Substitutions in an antibody Fv designed against a Dactylosporangium HTH gntR-type domain-containing protein

Target sequence: MPADNNGDDRPEWERVAAGLRARIKAGQPGDRLPSIAELGAEYGVGATTVKMAISHLRATGEVRTRRGMGTFIPSGPADAAGD

Starting Fv: VH: DVQLQESGPSLVKPSQTLSLTCSVTGDSVSNHAWSWIRKFPGNRLEYMGYVDEEDDSYYNPSLKSRISITRDTSKNQYYLDLNSVTTEDTATYYCANIRYGYWGQGTLVTVSA VL: DIVLTQSPATLSVTPGNSVSLSCRASQSVDDELHWYQQKSHESPRLLIKAATERMSGIPSRFSGSGSGTDFTLSINSVETEDFGMYFCQQTYLPNITFGGGTKLEIK

Modelled complex:
Amino acid sequence: MPADNNGDDRPEWERVAAGLRARIKAGQPGDRLPSIAELGAEYGVGATTVKMAISHLRATGEVRTRRGMGTFIPSGPADAAGD
Amino acid sequence: DVQLQESGPSLVKPSQTLSLTCSVTGDSVSNHAWSWIRKFPGNRLEYMGYVDEEDDSYYNPSLKSRISITRDTSKNQYYLDLNSVTTEDTATYYCANIRYGYWGQGTLVTVSA
Amino acid sequence: DIVLTQSPATLSVTPGNSVSLSCRASQSVDDELHWYQQKSHESPRLLIKAATERMSGIPSRFSGSGSGTDFTLSINSVETEDFGMYFCQQTYLPNITFGGGTKLEIK
Repeated sequence: MPADNNGDDRPEWERVAAGLRARIKAGQPGDRLPSIAELGAEYGVGATTVKMAISHLRATGEVRTRRGMGTFIPSGPADAAGD
Repeated sequence: DVQLQESGPSLVKPSQTLSLTCSVTGDSVSNHAWSWIRKFPGNRLEYMGYVDEEDDSYYNPSLKSRISITRDTSKNQYYLDLNSVTTEDTATYYCANIRYGYWGQGTLVTVSA
Repeated sequence: DIVLTQSPATLSVTPGNSVSLSCRASQSVDDELHWYQQKSHESPRLLIKAATERMSGIPSRFSGSGSGTDFTLSINSVETEDFGMYFCQQTYLPNITFGGGTKLEIK
């Protein structure tokens, strides 16, 4: 989703992504992120906005979604390589 | 080891669709986001987009009306389709995983009459 | 879009000397700035992740510094195998962008 004119604030999804990055840096490998619904409530945004933020963090590899189990902080390159 | 290998035509005519395949070994396509990136003559790199483990896609806005990135988890492959190509689409195309920083060898695609 | 401006475009160096390559972002990317090396006929190779994190297997003569908008890749005592293209990449926004590159060549 393209952002609106960024005249004064970052788009909501960008703010959520930044907040999640801070949380990830403070967390540990294997930690599970709160659900889409919980994050939406926490940040005061809709589910689509949270999904956009999480999708970007999957693209960069900062999180990994495991079907049926949630979204997690990966263990870096060794975990990424399947060791 | 994770390895990525591009395959597809090396020559495409203008107005046709450029279709490329990335074959992934050493990991499952279903586990991560996978990207396409191209390098133009003169070494300029352009990120094209990704498809992720939830089958969500992102496309570079400059390509959005022409590009599709999809995957087939049963074949452990993902794909690039770029419609209505012109000579400006001549480039080396790479499949890549941003998480690992690993890129395929790249495949040169020339768009020429 | 976040524009990454690399300088210089070409850097000629005698092996054994040290160099610094610059990448400047048009807006803050925090630490989401990464450095790649690409030699002729090879795939890009990730050297430095998140501005400062040297990847496994990358020689210690490579180091990265900076945050926000101003980033530097340093190569201490350049070796002959270091010649090639270097580019920066930002992943702060989904429309990932790359710098124009710096060609490191023998003087």

The site centered on two helical stretches of the target, one bearing W13, E14 and R21 and the other S55, H56, R58 and A59. The light chain faced the first and H56, while the heavy chain covered S55, R58 and A59 and reached G61 and A80. Antibody residues are marked heavy or light and numbered sequentially along each chain; unmarked residues belong to the target. All structures and outcomes here came from computation, with no affinities measured.

The first variant was heavy Y58F + heavy R99K + light P94Q. Heavy Y58 (CDR-H2) had no steady contact, heavy R99 (CDR-H3) hydrogen-bonded to the G61 backbone and touched P74 and A80, and light P94 (CDR-L3) lay against W13 and H56. Predicted affinity was higher, and this became the current lead. Heavy K99 met T60 and G61, light Q94 kept W13, and heavy F58 stayed clear. Elsewhere, heavy D56 gained a salt bridge to K51. No single substitution could be credited from this result.

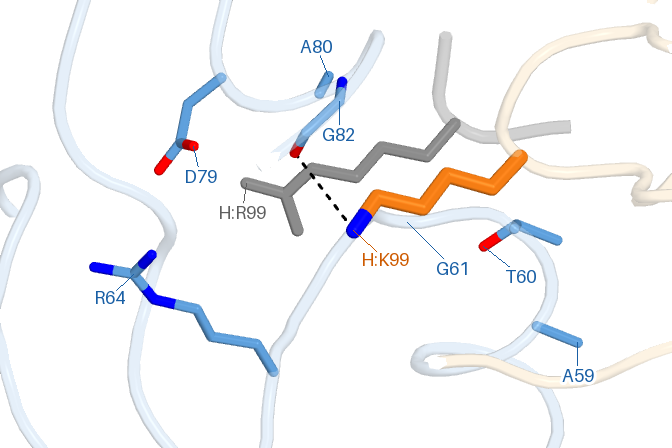
Heavy R99K near T60, G61 and A80, with the old side chain gray, the new one orange and target residues blue. Dashes in these pictures mark polar contacts in a single prediction; the text goes by what most predictions agree on, which may be fewer bonds.

Light D31Y replaced a CDR-L1 aspartate that formed a salt bridge with K25. Predicted binding was much weaker. The complex could not be modelled reliably, but losing the charge pair was a plausible cause.

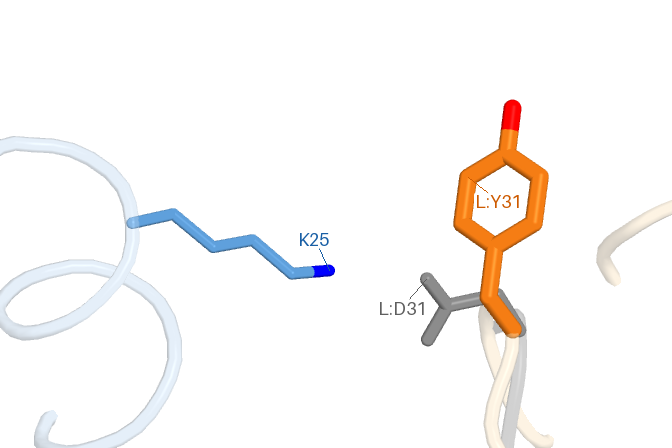
Light D31Y beside K25, overlaid on the lead's pose.

Next came heavy Y50E + light Y92K + light L93F. Heavy Y50 (CDR-H2) hydrogen-bonded to S55 and the H56 backbone and touched A59. In CDR-L3, light Y92 hydrogen-bonded to R10, E14 and R21, and light L93 rested on E14. The combination was predicted to destabilize the complex greatly. No dependable pose emerged; removing both aromatic rings or putting lysine near arginines may have contributed.

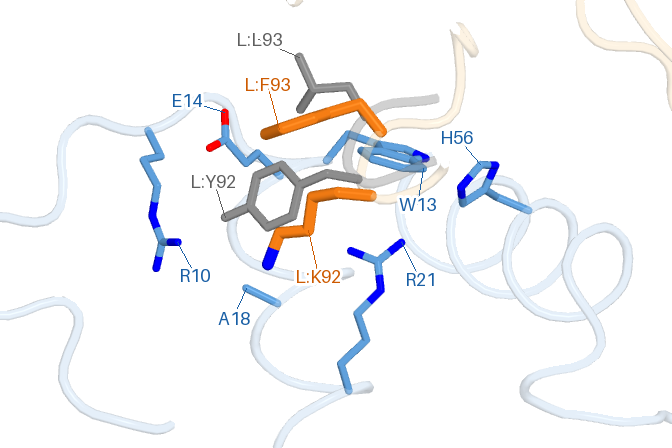
Light Y92K + light L93F near R10, E14 and R21, overlaid on the lead's pose.

Heavy D52Q + heavy E53Q + light L93K altered the leucine on E14 and two CDR-H2 acids: heavy D52 hydrogen-bonded to S55 and paired with R58, which heavy E53 also touched. Predicted affinity was far lower. Placement was uncertain, though neutralizing the acids beside R58 was one likely cost.

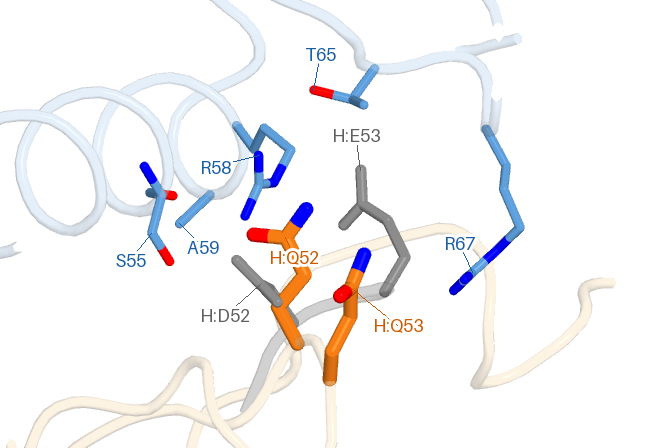
Heavy D52Q + heavy E53Q near S55 and R58, overlaid on the lead's pose.

Light I96L changed a CDR-L3 residue packed against H56. The variant had much weaker predicted binding. Leucine only grazed H56, heavy Y50 lost its bond to the H56 backbone, and heavy D56 lost its bridge to K51. Moving the side chain's branch point apparently disturbed the fit of both chains.

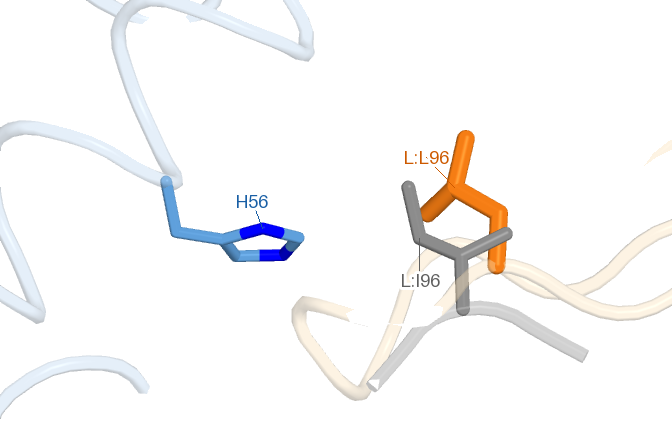
Light I96L beside H56.

Heavy D56I removed a CDR-H2 aspartate that bridged K51 and R58. Predicted affinity fell sharply, and no trustworthy pose was found. In this background, a hydrocarbon side chain seemingly could not compensate for the salt bridges.

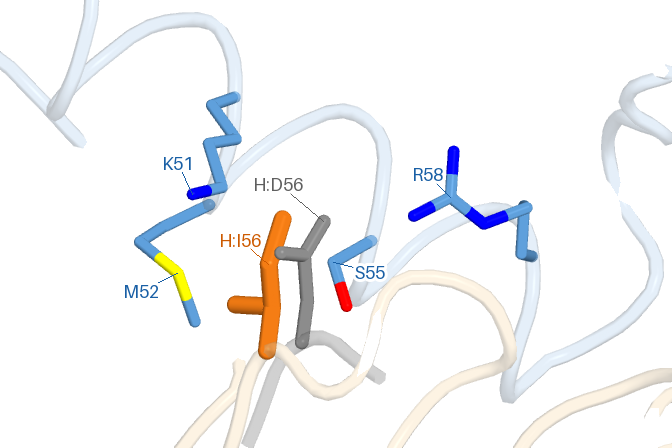
Heavy D56I near K51 and R58, overlaid on the lead's pose.

Light Y92N replaced the tyrosine whose side chain engaged R10 and E14 and whose backbone bonded to R21. It was predicted to destabilize the complex severely. Asparagine hydrogen-bonded only to R21, probably being too short for the other partners, and contacts elsewhere with K51, H56 and T60 disappeared.

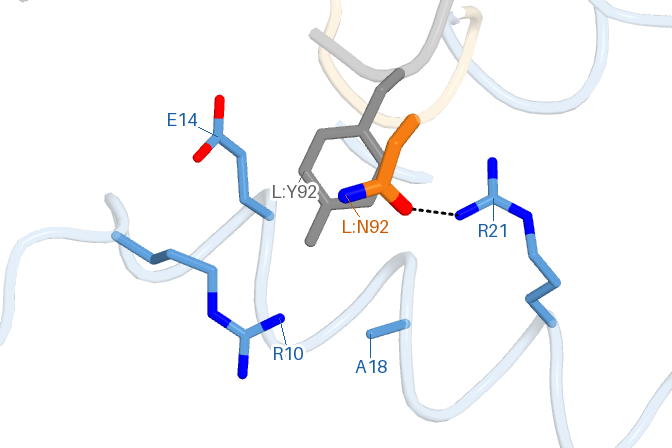
Light Y92N with R10, E14 and R21.

Light E32K reversed a CDR-L1 charge that paired with R21 but also sat near the acidic E62. Predicted binding was stronger, making this the current lead. Lysine formed a salt bridge with E62 and still lay against R21 despite their like charges, suggesting that E62 was the more useful partner. The gain came even though light D31 lost K25, light Y92 lost R10 and heavy E53 lost its packing against R58.

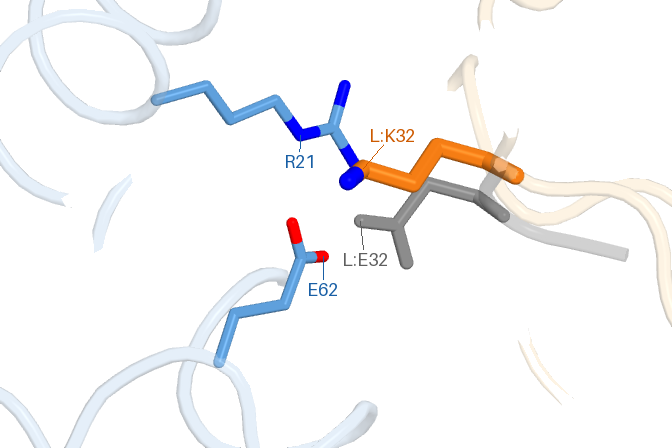
Light E32K with R21 and E62.

Heavy Y100S + light T91V + light Y92G followed. Heavy Y100 (CDR-H3) had no steady contact, both light residues bonded to R21 through their backbones, and light T91 also engaged H56 and T60. Predicted affinity was much lower. Those contacts all survived, so they did not explain the result. Glycine may have loosened CDR-L3, where light I96 lost H56, but its effect was not isolated.

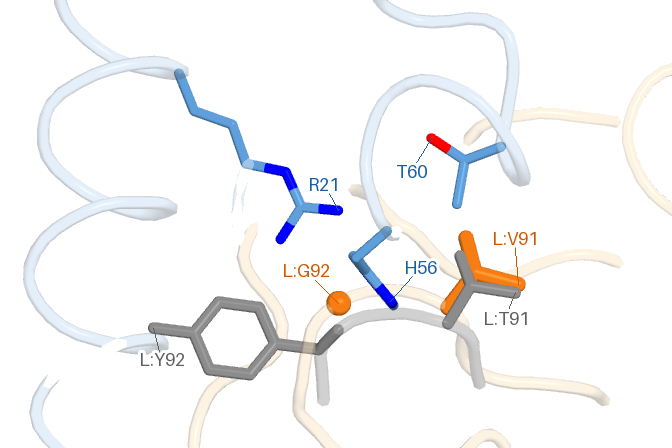
Light T91V + light Y92G with R21, H56 and T60.

Light L93I swapped the leucine resting on E14 for its isomer. Predicted binding weakened greatly. Isoleucine leaned on W13 instead, and heavy D56 lost K51, hinting that branching near the backbone shifted the Fv.

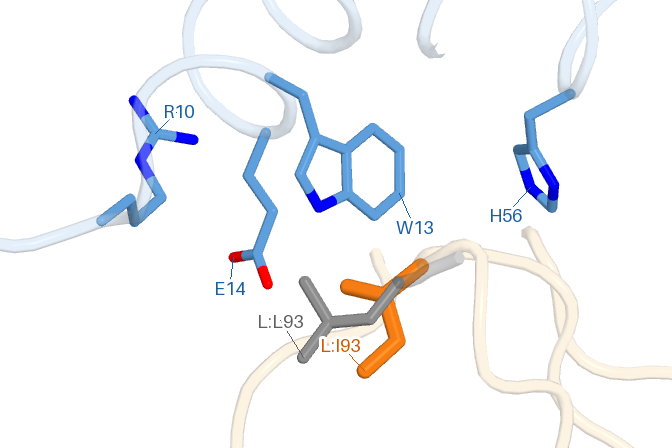
Light L93I near W13 and E14.

Heavy Y50T + light T91A + light Q94Y changed, respectively, the tyrosine on S55, H56 and A59, the threonine by R21, H56 and T60, and the glutamine on W13. Together they were predicted to destabilize the complex markedly. Without a reliable structure the cause stayed open, although losing the heavy Y50 ring could have left a gap.

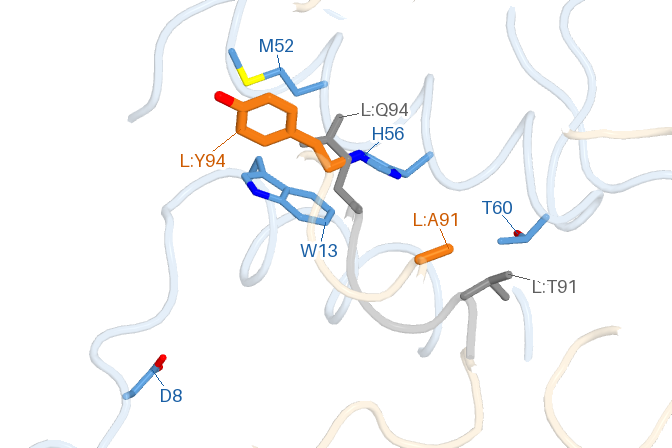
Light T91A + light Q94Y near W13, H56 and T60.

Heavy D56I was tried again, now alongside light K32, with the aspartate still bridging K51 and R58. Predicted affinity was higher, and the variant became the current lead. Isoleucine settled against M52 and S55, and heavy I98 gained contact with A59. Only light E32K distinguished this from the earlier attempt, so that lysine may have secured a pose in which packing could replace the salt bridges.

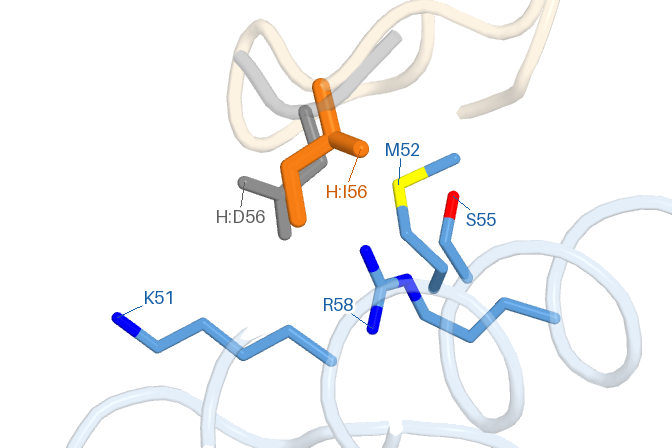
Heavy D56I with K51, M52, S55 and R58.

The next variant was heavy D52E + heavy S57T + heavy Y100F. Heavy D52 held S55 and R58, heavy S57 brushed M52, and heavy Y100 now lay against A80 and A81, hydrogen-bonding to their backbones. Predicted binding was far weaker. Glutamate kept the R58 bridge but lost the S55 hydrogen bond, threonine made no steady contact, and phenylalanine merely touched A81. The missing hydrogen bonds were a likely cause, though the substitutions could not be separated.

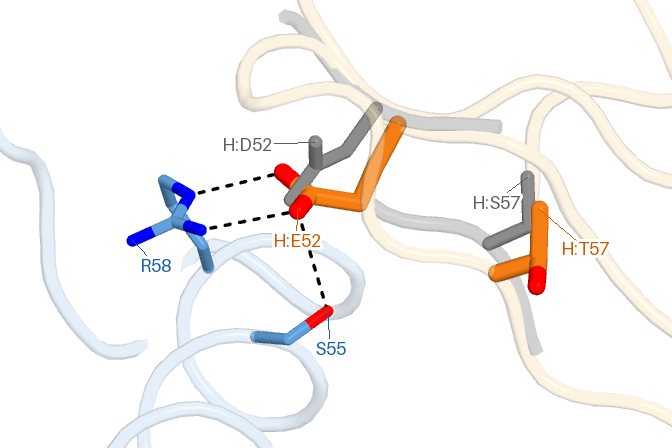
Heavy D52E + heavy S57T near S55 and R58.

Light Q94P returned the glutamine on W13 to the starting proline. Predicted affinity was lower. Proline touched both W13 and H56, but light I96 lost H56 and heavy I98 lost A59, so the rigid ring may have compromised packing elsewhere.

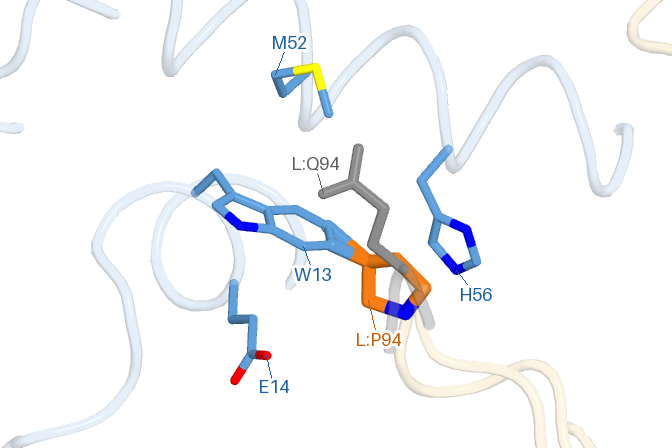
Light Q94P near W13 and H56.

Heavy I56T put a smaller, polar residue where isoleucine met M52 and S55. It was predicted to destabilize the complex substantially, and the pose was unresolved. Threonine presumably offered neither isoleucine's nonpolar surface nor aspartate's charge.

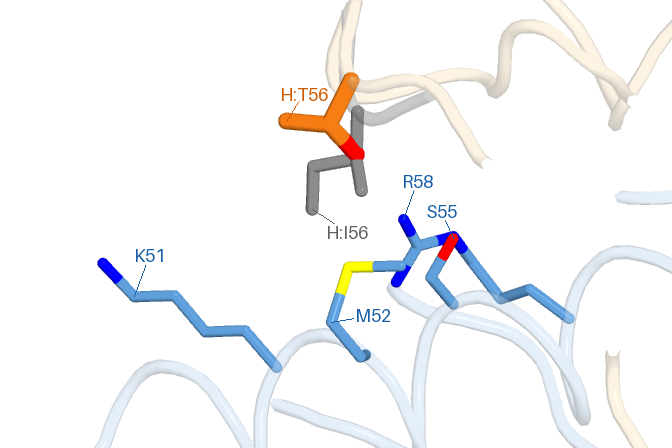
Heavy I56T near M52 and S55, overlaid on the lead's pose.

The best design carried heavy D56I + heavy Y58F + heavy R99K + light E32K + light P94Q, and its predicted affinity was far higher than that of the starting Fv.

Final Fv: VH: DVQLQESGPSLVKPSQTLSLTCSVTGDSVSNHAWSWIRKFPGNRLEYMGYVDEEDISFYNPSLKSRISITRDTSKNQYYLDLNSVTTEDTATYYCANIKYGYWGQGTLVTVSA VL: DIVLTQSPATLSVTPGNSVSLSCRASQSVDDKLHWYQQKSHESPRLLIKAATERMSGIPSRFSGSGSGTDFTLSINSVETEDFGMYFCQQTYLQNITFGGGTKLEIK

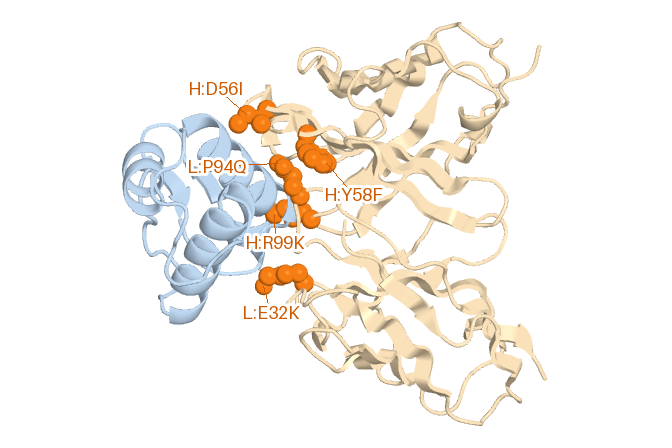
The final complex, with the target pale blue, the Fv pale orange and side chains differing from the start as orange spheres.

On the heavy chain, the predictions favored a mix of packing and polar contacts along the M52 to A59 helix: an aromatic heavy Y50 over S55 and A59, a short acid at heavy 52 for S55 and R58, and a nonpolar isoleucine at heavy 56, provided light K32 was present. Heavy K99 and heavy Y100 extended the interface to G61 and A80. Except at heavy 56, the evidence for these choices came from combined substitutions.

On the light chain, they favored a positive charge at light 32 facing E62, aspartate at light 31, tyrosine at light 92, leucine at light 93 on E14, glutamine at light 94 on W13, and isoleucine at light 96 on H56. They disfavored shrinking light Y92, restoring proline at light 94, placing threonine at heavy 56, and even exchanging leucine and isoleucine in CDR-L3.